# Reading a minibinder's interface with shikimate kinase

The target was shikimate kinase from an unclassified Micavibrio: MLSQLIVRCMSMNIHKPIILIGMMGAGKTHIGRMLAQNLSLSFYDSDKVIEEKAAMSIPEIFTRFGEEKFRSSESSTIKQLIEQGASVIATGGGAILDEQSFSYMKDNAIVIWVRAPLDLIWERVKTATHRPLLQEENPYQKLQDIYAAREHLYQQAPLIFENHGHATQEEVKSFINLLSAHINEANV

The starting design was a minibinder of 66 residues: MVKISDFSKDEREYMSMFIRAYDRYEKSKGDDENDSKAREMLSEAAMIYYLYFGSEGLKKLLAYAQ

This is the structural model for those sequences.
């Protein structure tokens, strides 16, 4: 009686990529891998794909080619990953800054904002350095400024994953129920 | 060789986020999950520094970090 319906709900019928947006250090890669595992989808880190295609690190891309080249590569890489089919894609914190690319994500993927408290993100950025003269510096204000500049873009995501620490399998499975409801409503 | 004294006070304020991320990134190579977290932080820090100090500024910073 319910077994066919339950199988359809449990399979999720994910036909569109899932894209994770959010601040650096919010947990997009960790949560993205867990989502992909639970949904039996491939996982991609778009920044890693960019570096593999360029055969160089992102700072090297910036120094050799500039921001415009990086953003162009980022946008084309995300579009390519979307067009490959259903997957989970973690994006860099600034991926939403390109208006055309972000519009494409919203139109062609399920966008999820992975939101973490700034204090949690700060603890991840606050890594000690071996360089004593820099140990006294505190870039927390810069982190706040970045968040303030981007929050209104992240808020455009239809779904939010609240990350309060180390996301658990229970939290991810609970979120998948919200994701299922979102997909079923959109198909109506 | 690039030394800390080659950076202005303003540069040192912005370079701190990059240097912390770079040191973490170098230490995390070979660990997939930590490598991904460090890469994300490093690319953001690089973009921020680039916006203020351009590609020549970032070249100097990268040379210092290496």
């Amino acid at each position: 009686m319910l077994s066919q319906l339950i199988v359809r709900c449990m399979s999720m019928n994910i036909h569109k990529p899932i894209i994770l947006i959010g601040m650096m250090g919010a947990g997009k890669t960790h949560i993205g891998r867990m989502l992909a595992q639970n949904l039996s989808l491939s996982f991609y880190d778009s920044d890693k794909v960019i570096e593999e295609k360029a055969a160089m690190s992102i700072p090297e891309i910036f120094t050799r080619f500039g921001e415009e080249k990086f953003r162009s590569s980022e946008s084309s890489t995300i579009k390519q990953l979307i067009e490959q089919g259903a997957s989970v894609i973690a994006t860099g914190g600034g991926a939403i800054l390109d208006e055309q690319s972000f519009s494409y994500m919203k139109d062609n993927a399920i966008v999820i904002w992975v939101r973490a408290p700034l204090d949690l993100i700060w603890e991840r950025v606050k890594t000690a350095t071996h360089r004593p003269l820099l140990q006294e510096e505190n870039p927390y204000q810069k982190l706040q400024d970045i968040y303030a500049a981007r929050e209104h873009l992240y808020q455009q995501a239809p779904l939010i994953f609240e990350n309060h620490g180390h996301a658990t399998q229970e939290e991810v499975k609970s979120f998948i129920n919200l994701l299922s409801a979102h997909i079923n409503e959109a198909n109506v | 060789m690039v030394k800390i004294s080659d950076f202005s006070k303003d540069e040192r304020e912005y370079m701190s986020m990059f240097i912390r991320a770079y040191d973490r990134y170098e230490k995390s190579k070979g660990d997939d999950e930590n490598d991904s977290k460090a890469r994300e932080m490093l690319s953001e820090a690089a973009m921020i520094y680039y916006l203020y100090f351009g590609s020549e500024g970032l070249k100097k910073l990268l040379a210092y970090a290496q």

The site mixed charged and nonpolar surfaces. Binder helix 1 lay along the target's R124 to K142 stretch. Helix 2 crossed the target's M24 loop, near K28 and R150, and continued to a patch around I58, P59, F62 and T63, which helix 3 also met.

All structures and effects here were computed rather than measured, by comparing predicted interfaces. Each mutant was made from the best design up to that point, called the working design.

## Helices 2 and 3, from T29 to T63 on the target

The binder with K to E at position 37 was predicted to outbind the starting design. On helix 2, the lysine had made no lasting contact, and the glutamate only grazed the target's T29 and H30. Such light contact explained little, but an acid plausibly suited a neighborhood containing the target's K28 and R124. This mutant became the working design.

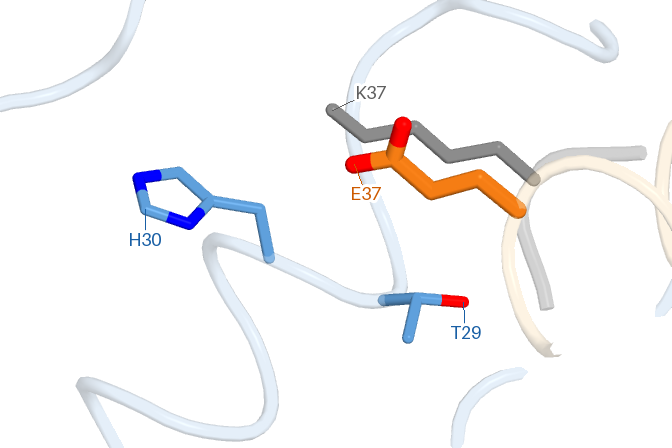
K to E at position 37 near the target's T29 and H30, with the old side chain gray, the new one orange and target residues blue. Here and below, any dashes link polar atoms that lie close in one sampled model; a bond that most other predictions lack is treated as absent in the text.

With E to A at position 40 and L to G at position 58, the complex was expected to form far less readily. On helix 2, alanine gave up a salt bridge to the target's K28. On helix 3, glycine lost the leucine's packing against the target's F62 and T63. Either loss could have been costly, and neither mutation was kept.

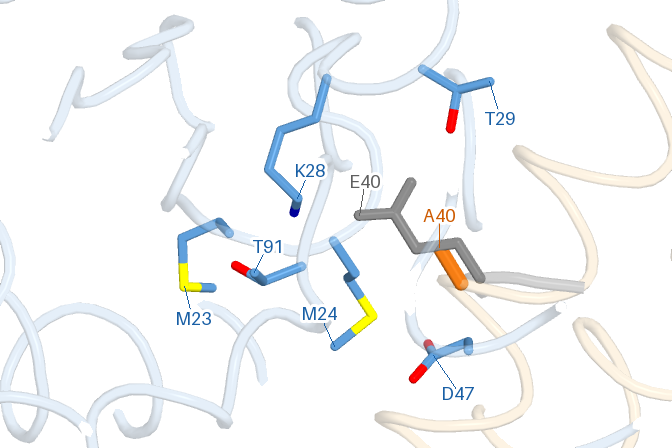
E to A at position 40, with the target's M24, K28 and D47.

The mutant with S to G at position 55 was modelled as neither stronger nor weaker than the working design. This helix 3 serine had hydrogen bonded to the backbone of the target's T63, which glycine merely brushed. The bond apparently added little, and serine stayed.

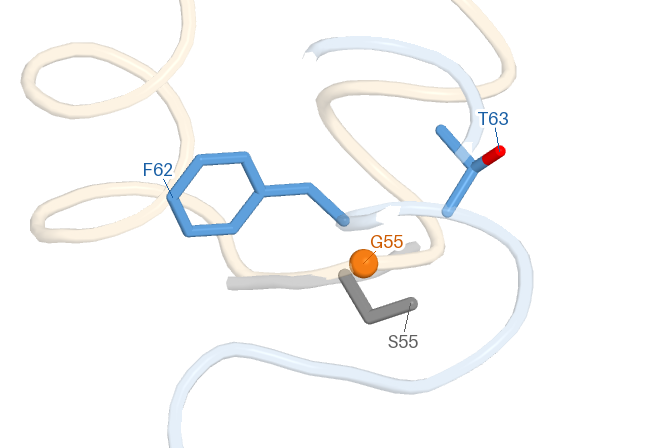
S to G at position 55, beside the target's F62 and T63.

## Helix 1 and the surface around the target's P59

When it came to R to A at position 20 with A to Q at position 46, predicted binding got much worse. The helix 1 arginine had lightly touched several target residues between V125 and P139, whereas alanine sat against V125 and T129. On helix 2, residue 46 met the target's P59 in both forms. The binder's F18 and I19 also lost packing, perhaps because helix 1 shifted. The blame could not be divided, and both mutations were dropped.

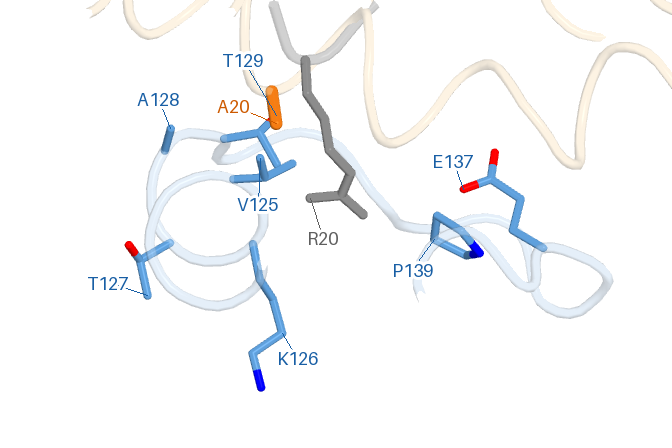
R to A at position 20, among the target's V125, T129, E137 and P139.

F to M at position 18 yielded a binder predicted to grip less firmly. The helix 1 phenylalanine had rested on the target's P59, while methionine found no consistent partner. An aromatic ring may have served better here, either at the interface or in bracing the binder itself. The methionine was discarded.

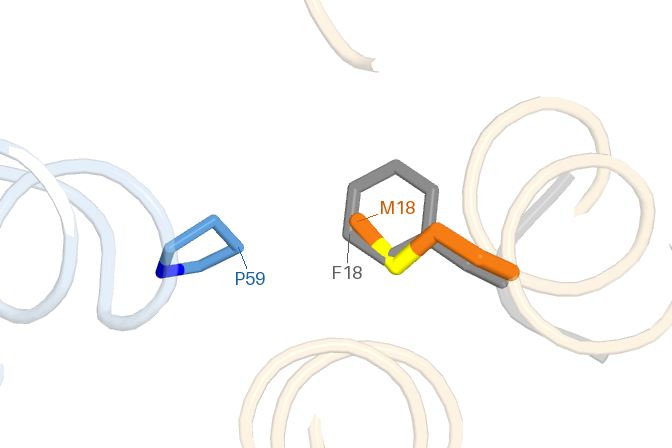
F to M at position 18, near the target's P59.

Given F to Y at position 18 and I to V at position 19, computed binding rose. Tyrosine only skimmed the target's P59, so close packing there seemed inessential, and valine kept the isoleucine's contacts with the target's R131 and L134. Further away, the binder's E37 and M41 settled against the target's G25, though the binder's R39 lost its salt bridge to E51. A subtle reseating may explain the gain, and both mutations entered the working design.

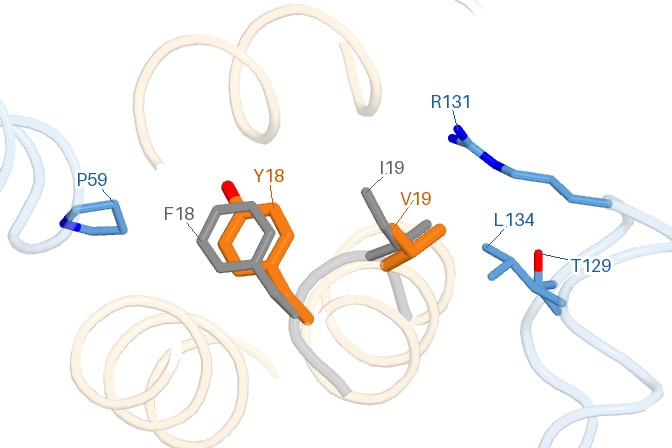
F to Y at position 18 and I to V at position 19, with the target's P59, R131 and L134.

The binder with D to Q at position 32 and L to R at position 62 was predicted to underperform the working design. Residue 32, on helix 2, stayed at the fringe of the target's R33. On helix 3, arginine retained the leucine's contact with the target's P59 and reached E60, but the binder's E37 left the target's G25. The new contact apparently did not compensate, and the pair was set aside.

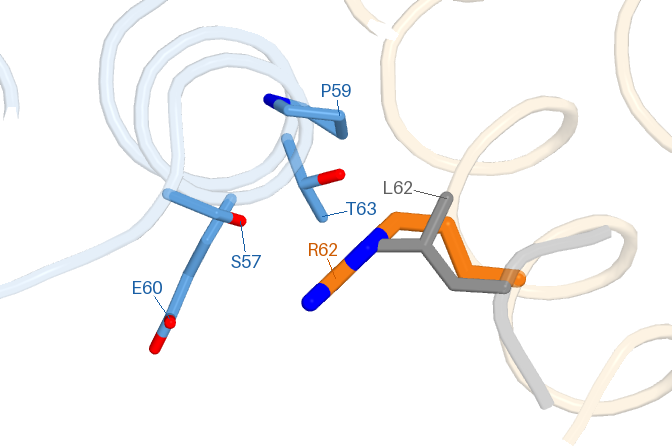
L to R at position 62, facing the target's P59 and E60.

If the binder underwent L to M at position 58, its complex was expected to form much less readily. Leucine had fitted against the target's F62 and T63, whereas methionine made only glancing contact with P59 and T63. Both are nonpolar, so leucine's branched shape probably mattered, consistent with the earlier glycine mutant. Leucine remained.

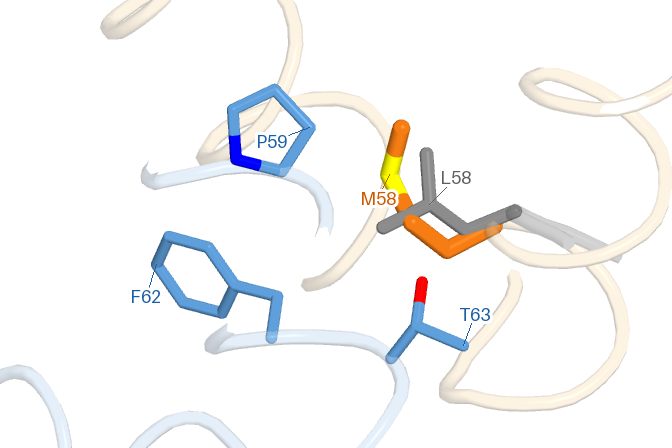
L to M at position 58, against the target's P59, F62 and T63.

## Polar contacts and their neighbors on helices 1 and 2

The mutant with K to L at position 27 was modelled as the weaker binder. The helix 1 lysine had donated a hydrogen bond to the backbone of the target's A128. A leucine side chain cannot do that, and it found no substitute contact, which likely explained the decline. Lysine was retained.

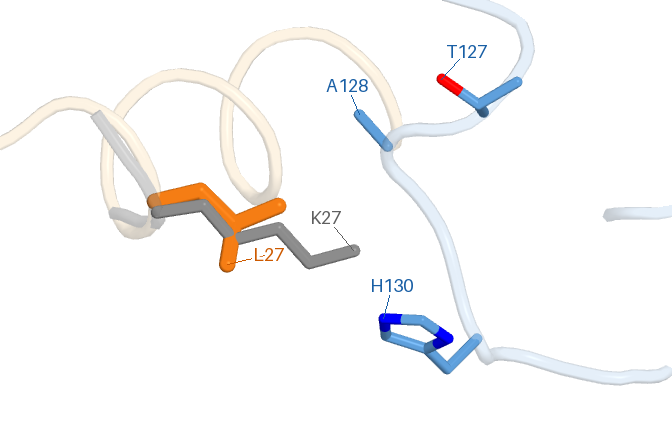
K to L at position 27, near the target's T127, A128 and H130.

As for E to Q at position 37 with E to K at position 44, predicted binding got far worse, and the mutant could not be placed reliably on the target. In the working design, E37 had formed a salt bridge with the target's R124. E44, also on helix 2, had paired with the target's R150 and hydrogen bonded to the G94 backbone. Neutralizing one acid and reversing the other presumably spoiled the charge match, though the new contacts were unknown. Both glutamates stayed.

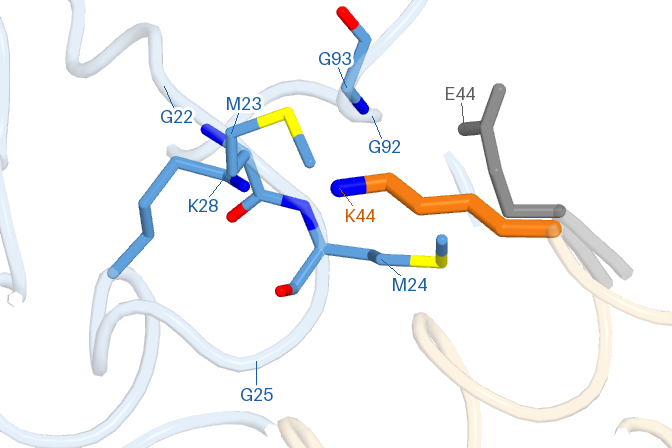
E to K at position 44, with the mutant laid onto the earlier design's pose near the target's M24, K28 and G93.

L to Y at position 51 yielded a binder expected to grip about as firmly as the working design. This helix 2 leucine had scarcely reached the target's E67, and tyrosine made no persistent contact. The position seemed peripheral, and the mutation was not adopted.

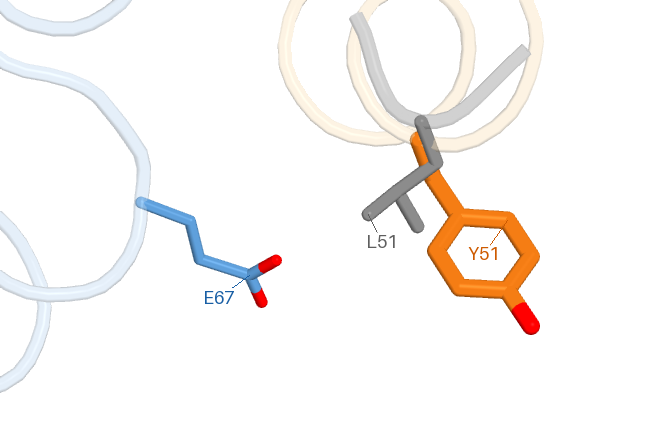
L to Y at position 51, near the target's E67.

Given D to Y at position 23, computed binding dropped sharply. The helix 1 aspartate had hydrogen bonded to the target's T129 and formed a salt bridge with R131. Tyrosine lay against the target's T127, A128 and T129 but made neither polar interaction. Added bulk seemed a poor trade for a well-placed charge, and aspartate was kept.

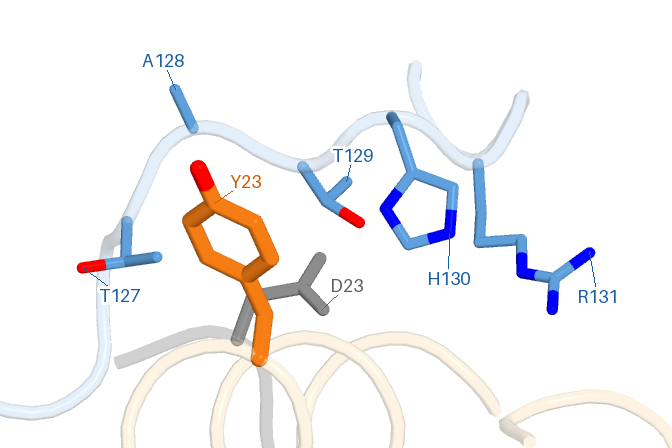
D to Y at position 23, along the target's loop from T127 to R131.

The binder with E to D at position 40 and S to T at position 43 was predicted to outbind the working design. The shorter acid preserved the salt bridge to the target's K28 and added a hydrogen bond to the G25 backbone, despite lying near the like charge of the target's D47. Threonine, with an extra methyl group, met the target's I58 as serine had. Either helix 2 mutation could have helped, and both were carried forward.

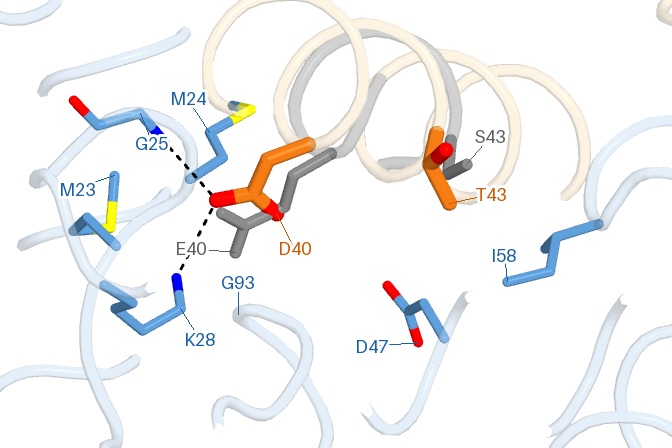
E to D at position 40 and S to T at position 43, with the target's G25, K28, D47 and I58.

## Around the target's K142 and F70

With E to R at position 13 and Y to N at position 14, the complex was expected to form less readily. Both helix 1 residues had engaged the target's K142, glutamate through a salt bridge and tyrosine through packing. Arginine brought a like charge and little contact, which the asparagine's new hydrogen bond to K142 apparently could not offset. Neither was kept.

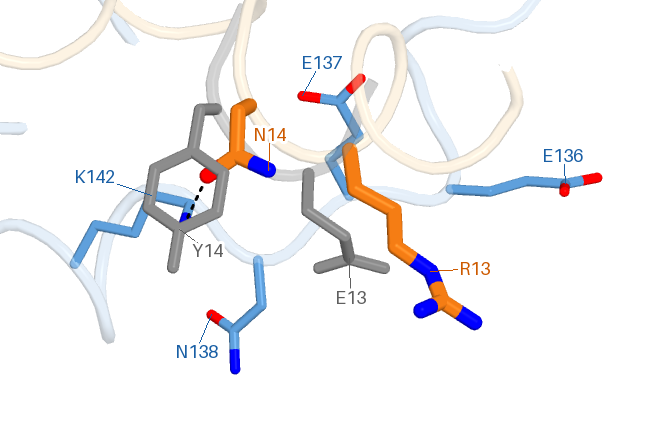
E to R at position 13 and Y to N at position 14, near the target's E137 and K142.

The mutant with M to L at position 47 was modelled as the weaker binder. From helix 2, methionine had reached the target's I58, F62 and F70, while leucine held only F62. This pocket probably needed the longer, more flexible chain, so methionine stayed.

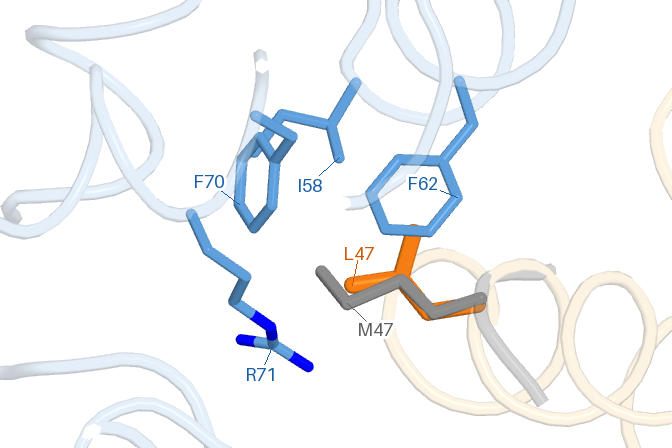
M to L at position 47, among the target's I58, F62 and F70.

When it came to I to Y at position 48, predicted binding got worse. This helix 2 isoleucine had nestled against the target's I146. Tyrosine kept that contact and added the target's K142, but the binder's E13 lost its salt bridge to that lysine. The ring may have crowded out a more useful interaction, and isoleucine remained.

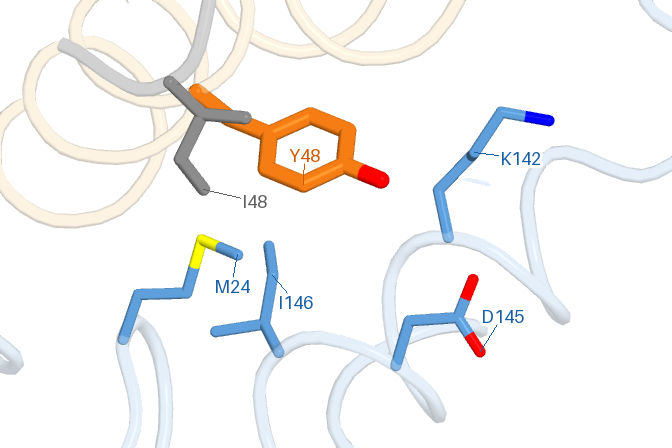
I to Y at position 48, beside the target's K142 and I146.

## What this surface asked of a binder

The best design overall carried Y18, V19, E37, D40 and T43 as its mutations. It was predicted to bind far better than the start, with a confidently modelled interface.

Its sequence was: MVKISDFSKDEREYMSMYVRAYDRYEKSKGDDENDSEARDMLTEAAMIYYLYFGSEGLKKLLAYAQ

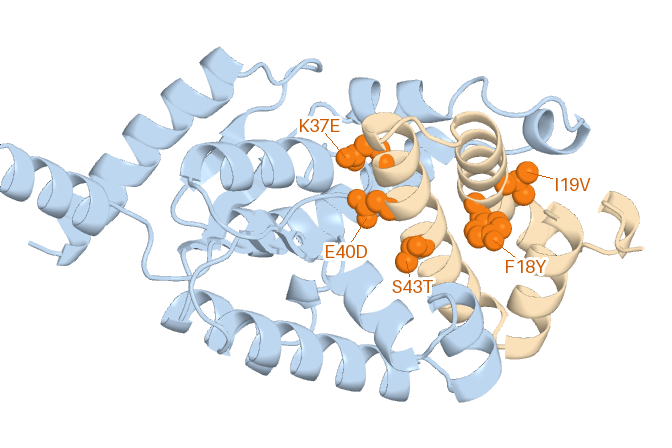
The final complex, with the target pale blue, the binder pale orange and side chains that differ from the start as orange spheres.

The predictions favored binder acids facing the target's basic groups. The clearest single-mutation evidence supported D23, opposite the target's R131, and E37, near its G25 loop and R124. Paired mutations also pointed to binder D40, E44 and E13, opposite the target's K28, R150 and K142 respectively. Binder position 27 appeared to need a hydrogen bond donor for the target's A128 backbone.

At nonpolar positions, the predictions favored particular shapes: long M47 in the target's I58, F62 and F70 pocket, branched L58 by its P59 and T63, and compact I48 against its I146. An aromatic residue was preferred at binder position 18, while positions 51 and 55 tolerated the substitutions tried. The predictions argued against removing or reversing the interface acids, putting bulky rings at binder positions 23 or 48, and treating leucine and methionine as interchangeable.